Q: Which surface of the target does the binder cover? The target is a DUF3553 domain-containing protein from Alphaproteobacteria, possibly just one domain, and the binder is an antibody Fv.

Target: MAPDLMFSDSEIVTPGAWIRLPDQPDWGKGQVQSVVGPRVTVNFENRGKQVLNTHAIVLDVVQEARPPRG

Starting binder: VH: EVKLLESGGGLVQPGGSQKLSCAASGFIYSDDDSSWVRQAPGKGLEWIGEINIIFGNINYTPSLKDKFIISRDNAKNTLYLQMSKVRSEDTALYYCARIGSDLRIYWGQGTTLTVSS VL: DIVMTQAAFSNPVTLGTSASISCRSSKSVPTLIIFAILYWYLQKPGQSPQLLIYQDANGASGVPDRFSSSGSGTDFTLRISRVEAEDVGVYYCAQLYSGQKTFGGGTKLEIK

Predicted complex (target, then binder):
């Protein structure tokens, strides 16, 4: 089972989560910086900051965000 | 609150070197990109470069790549801009800016570098 | 290398009407899978730049909803509905692309 598919189950993409794009493996892993509707900003190891269209892309959550300390 | 304070400006002779500092303070800190931007008198904004705190890579405006060195000291929560062989066109107000995880940009008040002729 | 182009002056506008400020990028940010990362700033006389729009369309905290951004590819527009006297200043666009942020030259908003 792929427990970290954002849009298939209870998993959500939140700031601080680590993701990969299966269709863009050369981008490496990325850390989510913001989520605004279908716009997910991710800082990728090999492509820098990108704003993903989650209506058009499959992403895998590699590591969920740790709760913020407040 | 997040606060950014630039320092290290002042008068420098042509051909000289200078190191600017940007101290960050606040109790909520994120590992987001930190950058330097300058504005020459009467001119527009010019991005110099940034450091990606998450991965450590540094990106520069290509035409400025050999003039500036960006570095950081995480223990002091301070970003640096080292410049060399300054010229009169380097006279400007230098801002540090931090892009938070919410993609808001926090600016300092700037520090002025003046290159005497 | 991206060049962001703005006209130096807007068409003059009457208070209370709409203004548009254009910004053109020398490179298209394709695609079906990513959005352009565009920012808009206002620099009022004697002040530091203030962020108006981040990530293409998101209004910054405290910015009225009469500021909006649109566009894609190479052409981007900041719209200001119901222009007020306090909106006077220089508007800069900036695009983050391939790890580099590039500012446009700035557009001064003029009131009739």
């Amino acid at each position: 089972m792929a427990p970290d598919l954002m849009f298939s189950d209870s998993e959500i993409v939140t700031p601080g989560a680590w993701i990969r794009l299966p269709d863009q493996p050369d981008w490496g892993k990325g850390q989510v910086q913001s989520v605004v509707g279908p716009r997910v900003t991710v800082n990728f190891e090999n492509r820098g900051k990108q704003v993903l269209n989650t209506h058009a892309i499959v992403l895998d959550v590699v590591q969920e965000a740790r709760p913020p300390r407040g | 609150e997040v606060k950014l304070l630039e320092s290290g400006g002042g008068l420098v002779q042509p051909g000289g070197s200078q190191k600017l500092s940007c101290a960050a303070s606040g109790f909520i800190y994120s590992d987001d990109d930190s950058s330097w931007v300058r504005q020459a008198p009467g001119k527009g904004l010019e991005w110099i470069g940034e450091i990606n705190i998450i991965f450590g890579n540094i990106n520069y405006t290509p035409s400025l790549k050999d003039k500036f060195i960006i570095s950081r000291d995480n223990a002091k929560n301070t970003l640096y801009l080292q410049m060399s062989k300054v010229r009169s066109e380097d006279t400007a107000l230098y801002y540090c800016a931090r892009i938070g995880s919410d993609l808001r940009i926090y600016w300092g008040q700037g520090t002025t570098l003046t290159v005497s002729s | 290398d991206i060049v962001m182009t703005q006209a130096a002056f807007s068409n003059p506008v009457t208070l209370g009407t709409s203004a548009s400020i254009s910004c053109r990028s020398s490179k298209s940010v394709p695609t079906l899978i990513i959005f352009a990362i565009l920012y808009w700033y206002l620099q009022k006389p004697g002040q530091s730049p203030q962020l108006l729009i981040y990530q293409d369309a998101n209004g910054a905290s405290g910015v009225p909803d009469r500021f909006s951004s649109s566009g894609s590819g190479t052409d981007f527009t900041l719209r200001i509905s119901r222009v007020e006297a306090e909106d006077v200043g220089v508007y800069y666009c900036a695009q983050l692309y391939s790890g580099q942020k590039t500012f446009g030259g700035g557009t001064k908003l003029e009131i009739k």

A: It covers mostly β-strands, with exposed Trp18 and Val51 among polar residues such as Arg39, Asn43 and Lys49. H: and L: mark the binder's heavy and light chains, each numbered sequentially, and unprefixed residues are the target's. All structures and binding effects here are predicted from modelled interfaces, not measured.

Q: The first round pairs L:p.Leu32Phe with L:p.Asn58Ser. L:Leu32 makes a backbone hydrogen bond to Asn53, and L:Asn58 has no stable contact. Would they hurt binding?

A: No, likely no real effect is the prediction, so the starting design remains the current lead. L:Phe32 only grazes Asn53 and Ala56, and L:Ser58 stays clear of the target.

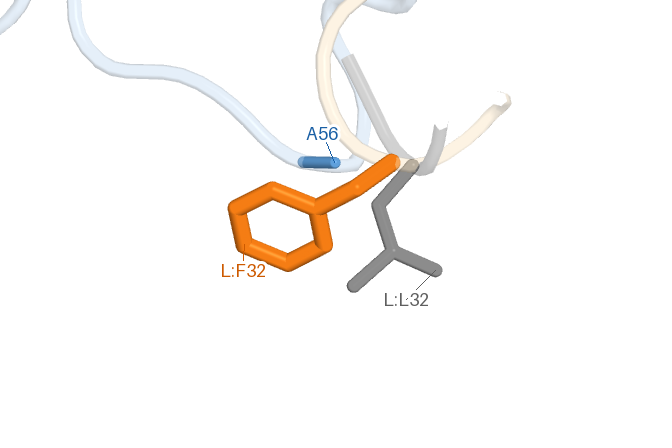
L:p.Leu32Phe near Ala56, with the old side chain gray, the new orange and the target blue. Each close-up shows one of several predicted models, with close polar atoms joined by dashes; the description keeps to bonds found in a majority of the models.

Q: Do H:p.Asn52Asp and L:p.Ser98Asp push affinity up or down? H:Asn52 hydrogen-bonds to Asn43, while L:Ser98 has no lasting contact.

A: Up, in the prediction, and both are kept. H:Asp52 only brushes Asn43, but L:Asp98 forms a salt bridge with Arg47 and a hydrogen bond to Gln50. H:Asn57 and L:Thr31 also gain hydrogen bonds. Placing an acid beside arginine plausibly helps, though neither mutation is tried alone.

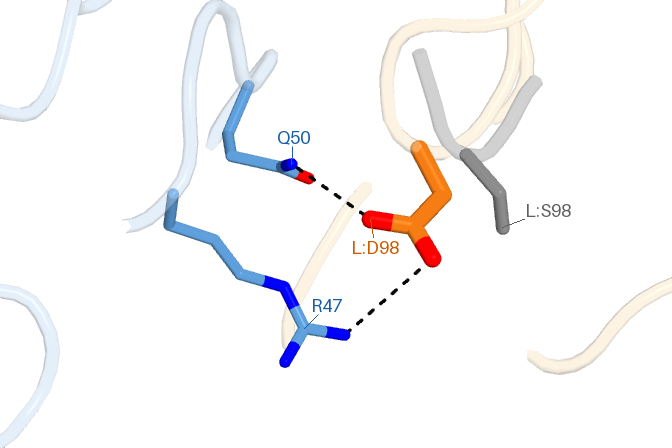
L:p.Ser98Asp with Arg47 and Gln50, the old binder overlaid on the new pose.

Q: L:Ile37 rests against Arg39 and Val51, and L:Leu96 just reaches Lys49 and Val51. Do L:p.Ile37Val and L:p.Leu96Phe reduce the hold?

A: No, the predicted hold becomes firmer, and both join the current lead. L:Val37 retains Val51, while L:Phe96 packs against Lys49 and Val51, perhaps filling space that leucine leaves open. L:Tyr54 now meets Val36, and L:Gln55 hydrogen-bonds to Thr41, though L:Leu32 loses its bond to Asn53.

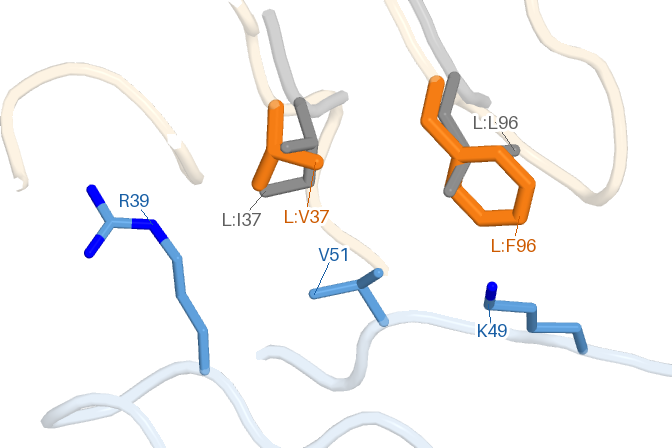
L:p.Ile37Val and L:p.Leu96Phe with Arg39, Lys49 and Val51.

Q: Would H:p.Ile54Thr with H:p.Phe55Asn hurt? Both original residues lie against Trp18; H:Ile54 also touches Gln31, and H:Phe55 touches Asn43, Phe44 and Glu45.

A: Yes, they're predicted to hurt badly, leaving no reliable binding pose. Smaller polar side chains probably cover the tryptophan's hydrophobic face poorly.

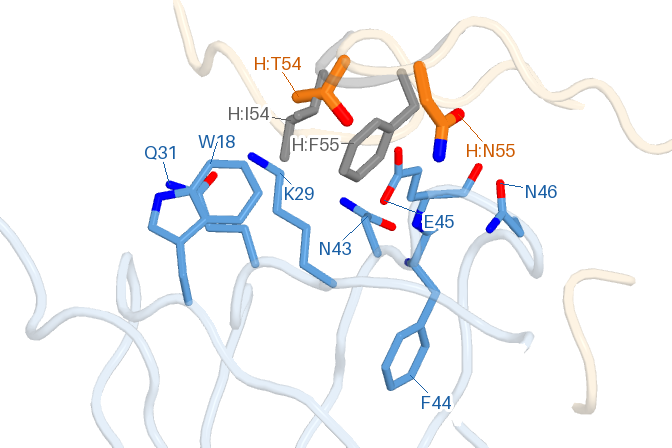
H:p.Ile54Thr and H:p.Phe55Asn overlaid on the earlier pose, near Trp18, Gln31 and Phe44.

Q: L:Phe35 contacts Pro38, Arg39 and Val51 through Asn53, and L:Asp98 holds Arg47 and Gln50. Which way do L:p.Phe35Ser and L:p.Asp98Asn move affinity?

A: Neither direction, the prediction suggests, so the current lead stays. L:Ser35 gives up the packing but keeps a backbone-to-backbone hydrogen bond with Val51. L:Asn98 loses the salt bridge but still bonds to Gln50. Those surviving bonds may matter more than the ring or the charge.

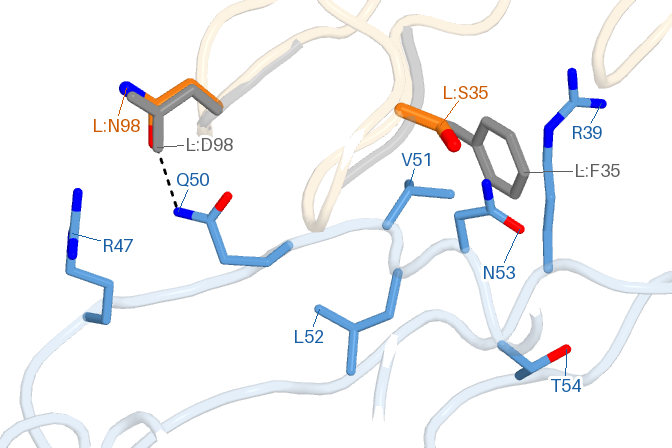
L:p.Phe35Ser and L:p.Asp98Asn with Arg47, Gln50 and Val51.

Q: Do H:p.Tyr29Arg and L:p.Phe96Gly loosen the hold? H:Tyr29 has no regular contact, while L:Phe96 sits against Lys49 and Val51.

A: Yes, the predicted hold is greatly reduced. Neither new residue engages the target, and L:Tyr54 and L:Gln55 lose Val36. Glycine probably leaves a hollow, although the arginine may share the blame.

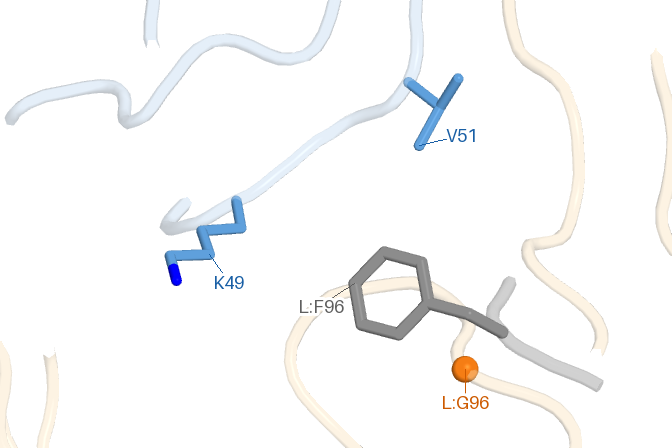
L:p.Phe96Gly with Lys49 and Val51.

Q: H:Asp33 hydrogen-bonds to Asn43 and forms a salt bridge with Lys49, and H:Asp52 lies against Asn43. Would H:p.Asp33Glu with H:p.Asp52Tyr hurt?

A: Yes, they're predicted to hurt, and the round is dropped. H:Glu33 keeps the salt bridge but hydrogen-bonds to Gln33 instead, while H:Tyr52 spreads over Asn43, Gly48 and Lys49. The contacts don't explain the loss; crowding or having one less acid near Lys49 might.

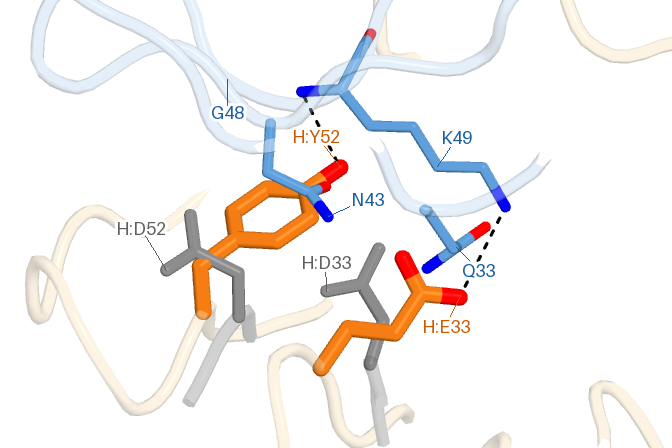
H:p.Asp33Glu and H:p.Asp52Tyr with Gln33, Asn43, Gly48 and Lys49.

Q: Does affinity rise or fall with L:p.Phe35His and L:p.Asp98Ser? They replace the ring beside Val51 and the acid paired with Arg47.

A: It is predicted to fall steeply, with no dependable pose. Serine cannot make the salt bridge and may miss Gln50, while histidine may fit poorly. Yet the starting design has L:Ser98, and serine is tolerated at L:35, so the cause is unclear.

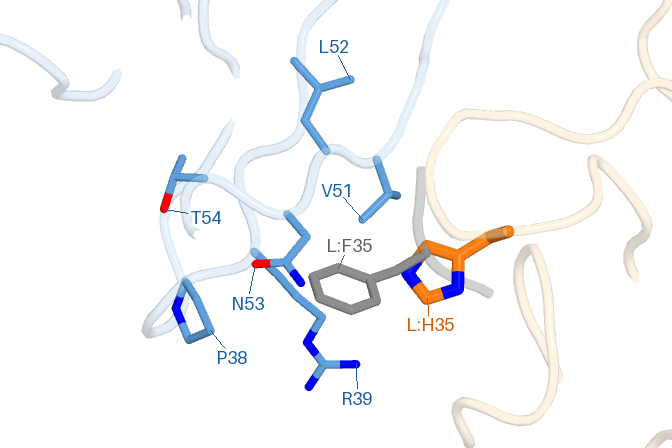
L:p.Phe35His with Pro38, Arg39, Val51 and Asn53.

Q: H:Asp33 engages Asn43 and Lys49, and L:Ile34 touches Trp27, Gln50 and Val51. Do H:p.Asp33Ile and L:p.Ile34Met weaken the hold?

A: Yes, the modelled hold is far weaker, and no convincing pose emerges. Isoleucine cannot balance the lysine's charge, and flexible methionine may brace the light-chain loop less well than a branched side chain. Either could be responsible.

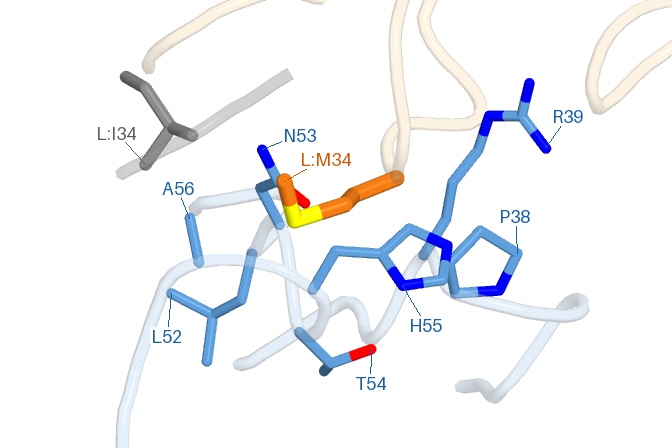
L:p.Ile34Met overlaid on the earlier pose, near Leu52, Asn53 and Thr54.

Q: Would L:p.Phe35Tyr with L:p.Phe96Met hurt? Both phenylalanines contact Val51, with L:Phe35 also reaching Pro38, Arg39, Leu52 and Asn53, and L:Phe96 reaching Lys49.

A: Yes, the prediction is worse. L:Tyr35 adds a hydrogen bond to Asn53 but loses Pro38, and L:Met96 keeps only Lys49. Losing the ring at L:96 may outweigh the added bond, though the effects cannot be separated.

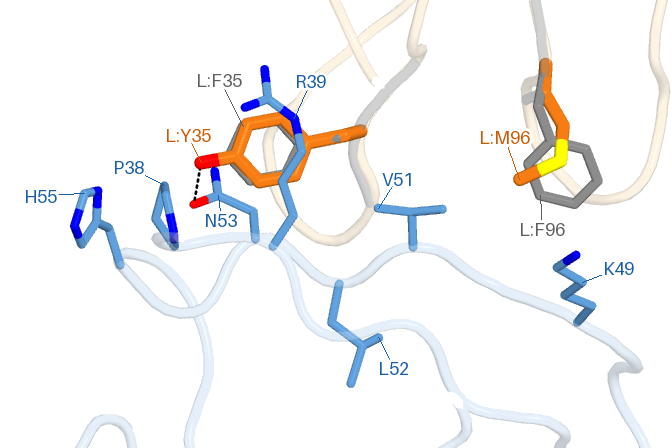
L:p.Phe35Tyr and L:p.Phe96Met with Pro38, Lys49, Val51 and Asn53.

Q: H:Phe55 covers Trp18 and Asn43 through Glu45, and L:Ile34 meets Trp27, Gln50 and Val51. Is it up or down for H:p.Phe55Tyr with L:p.Ile34Tyr?

A: Far down, by prediction, without a trustworthy pose. The added hydroxyl at H:55 may be hard to accommodate, or the ring at L:34 may be too bulky.

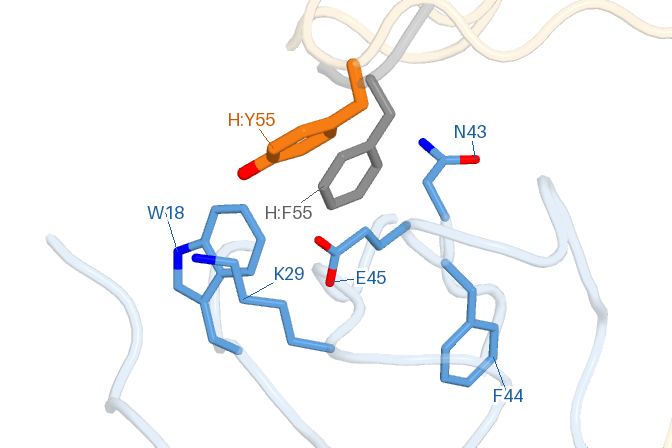
H:p.Phe55Tyr overlaid on the earlier pose, near Trp18, Lys29 and Phe44.

Q: Do H:p.Tyr29Arg and L:p.Thr31Val reduce the hold? H:Tyr29 stays off the target, while the backbone of L:Thr31 hydrogen-bonds to Asn53.

A: Yes, the computed hold drops sharply. Neither replacement makes a stable contact, H:Ile54 loses Trp18, and L:Tyr54 and L:Gln55 lose Val36. Both rounds with H:Arg29 lose Val36, hinting that the tyrosine supports the binder's shape indirectly.

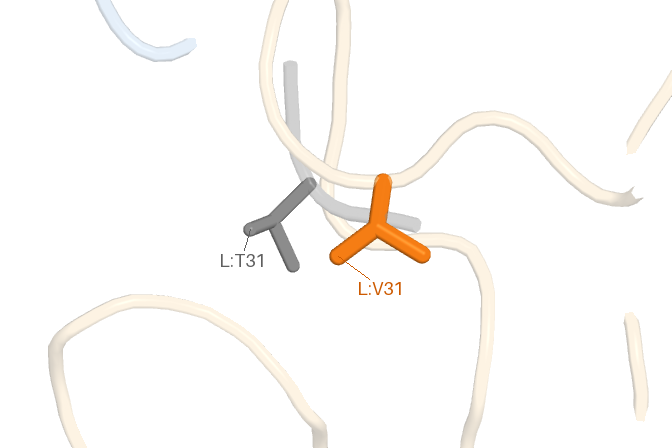
L:p.Thr31Val, with no target residue close enough to draw.

Q: Would H:p.Tyr29Ala with H:p.Asp33Thr hurt? Of the two original residues, only H:Asp33 engages the target, at Asn43 and Lys49.

A: Yes, severe harm is predicted, and the pose becomes uncertain. Threonine can hydrogen-bond but has no charge to offer Lys49, and alanine may remove support within the heavy-chain loop.

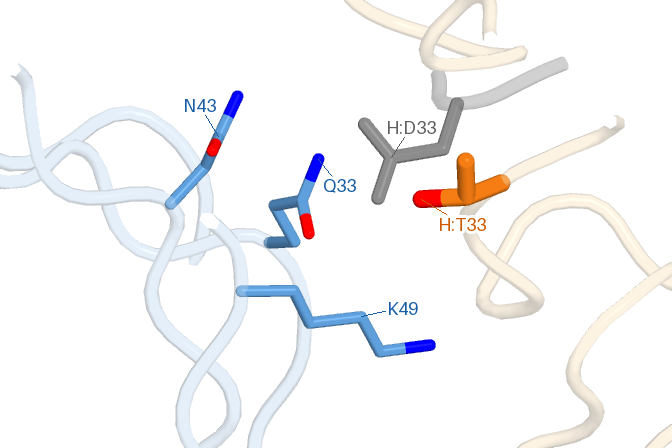
H:p.Asp33Thr with Gln33, Asn43 and Lys49.

Q: H:Asp31 skims Gln31 and Gln33, and H:Asp33 pairs with Lys49. Where do H:p.Asp31Asn and H:p.Asp33Thr send affinity?

A: Sharply down in the model, again without a credible pose. H:Tyr29 is intact here, which strengthens the inference that H:33 needs its acid, although this round removes a second charge too.

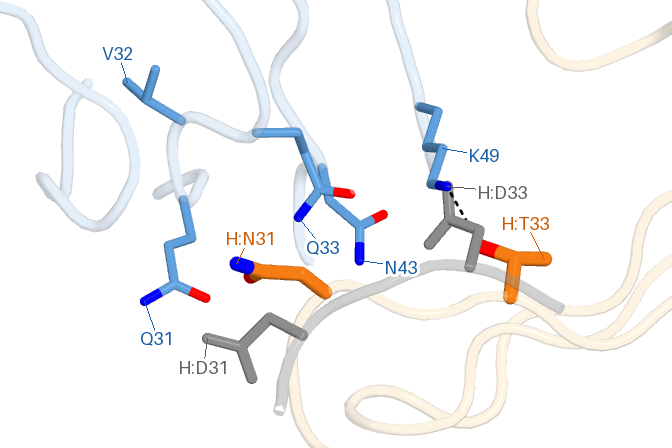
H:p.Asp31Asn and H:p.Asp33Thr with Gln31, Gln33, Asn43 and Lys49.

Q: Do L:p.Asn58Asp and L:p.Phe96Tyr lessen the hold? L:Asn58 now brushes Val36, and L:Phe96 lies against Lys49 and Val51.

A: No, the predicted hold is firmer, and both enter the current lead. L:Asp58 has no stable contact, and L:Tyr96 packs against Lys49 alone. H:Phe55 gains Lys29, L:Tyr54 hydrogen-bonds to Ser34, and L:Leu32 bonds to Asn53 again, while L:Gln55 loses Val36 and L:Asp56 loses its salt bridge with Arg39. The gain may come from this wider resettling, since the mutated residues' contacts don't explain it.

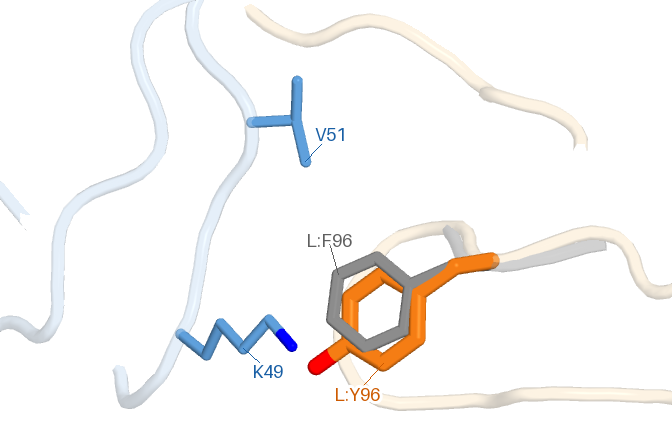
L:p.Phe96Tyr with Lys49 and Val51.

Q: L:Ile34 now rests on Gln50, and L:Ala57 lightly touches Val36 and Arg39. Would L:p.Ile34Tyr with L:p.Ala57Met hurt?

A: Yes, they're predicted to hurt greatly. L:Tyr34 meets Trp27, L:Met57 meets Arg39, and the binder shifts. H:Glu50 loses a salt bridge with Lys49, and H:Asn57 loses a hydrogen bond to the Phe44 backbone. The added bulk may lever the heavy chain out of position.

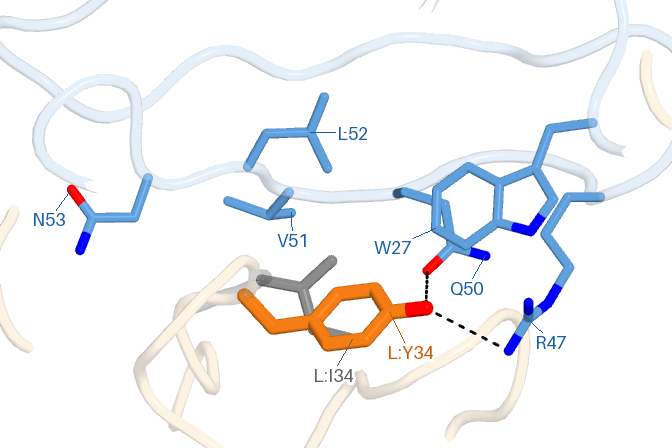
L:p.Ile34Tyr with Trp27, Gln50 and Val51.

Q: Do H:p.Asp32Asn and L:p.Phe35Ile raise or lower affinity? H:Asp32 grazes Gln33, and L:Phe35 contacts Pro38, Arg39 and Val51 through Asn53.

A: Neither, it seems from the prediction, so they are not kept. H:Asn32 has no lasting contact. L:Ile35 loses Pro38 but preserves the other packing and the backbone bond to Val51, again suggesting that the ring is dispensable.

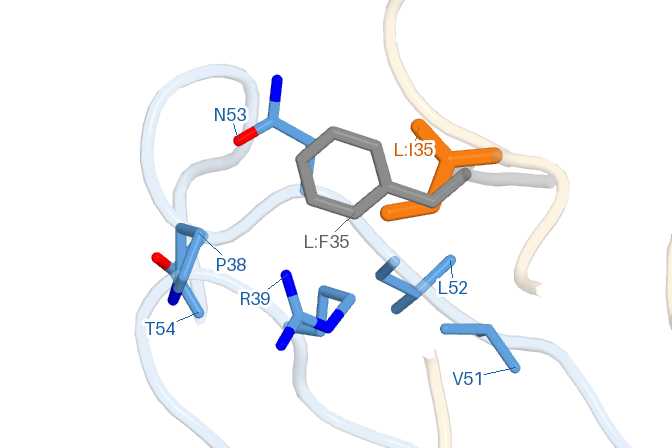
L:p.Phe35Ile with Pro38, Arg39, Val51 and Asn53.

Q: Which design is best overall?

A: The one from round fifteen, with a confidently modelled interface and far better predicted binding than the start. Its net mutations are H:p.Asn52Asp, L:p.Ile37Val, L:p.Asn58Asp, L:p.Leu96Tyr and L:p.Ser98Asp.

Final binder: VH: EVKLLESGGGLVQPGGSQKLSCAASGFIYSDDDSSWVRQAPGKGLEWIGEIDIIFGNINYTPSLKDKFIISRDNAKNTLYLQMSKVRSEDTALYYCARIGSDLRIYWGQGTTLTVSS VL: DIVMTQAAFSNPVTLGTSASISCRSSKSVPTLIIFAVLYWYLQKPGQSPQLLIYQDADGASGVPDRFSSSGSGTDFTLRISRVEAEDVGVYYCAQYYDGQKTFGGGTKLEIK

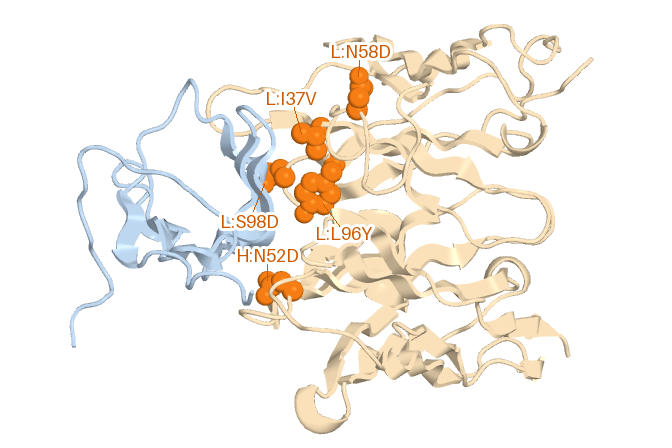
The final complex, with the target pale blue, the binder pale orange and side chains that differ from the start as orange spheres.

Q: What does this target want from a binder?

A: The predictions favor acids at H:33 and H:50 facing Lys49, an aromatic ring at L:96 against that same lysine, and hydrophobic H:Ile54 and H:Phe55 over Trp18. L:Asp98 suits Arg47 and Gln50, although asparagine is tolerated. The light-chain loop should keep its backbone bonds from L:33 to Asn53 and from L:35 to Val51, with compact, branched L:Ile34 between them. Serine and isoleucine are acceptable at L:35, while designs with histidine or tyrosine there fare worse.

The predictions argue against an uncharged H:33, small polar residues over Trp18, glycine at L:96, methionine or tyrosine at L:34, and replacing H:Tyr29 despite its lack of contacts. Every round changes two residues, so each single-position preference remains an inference.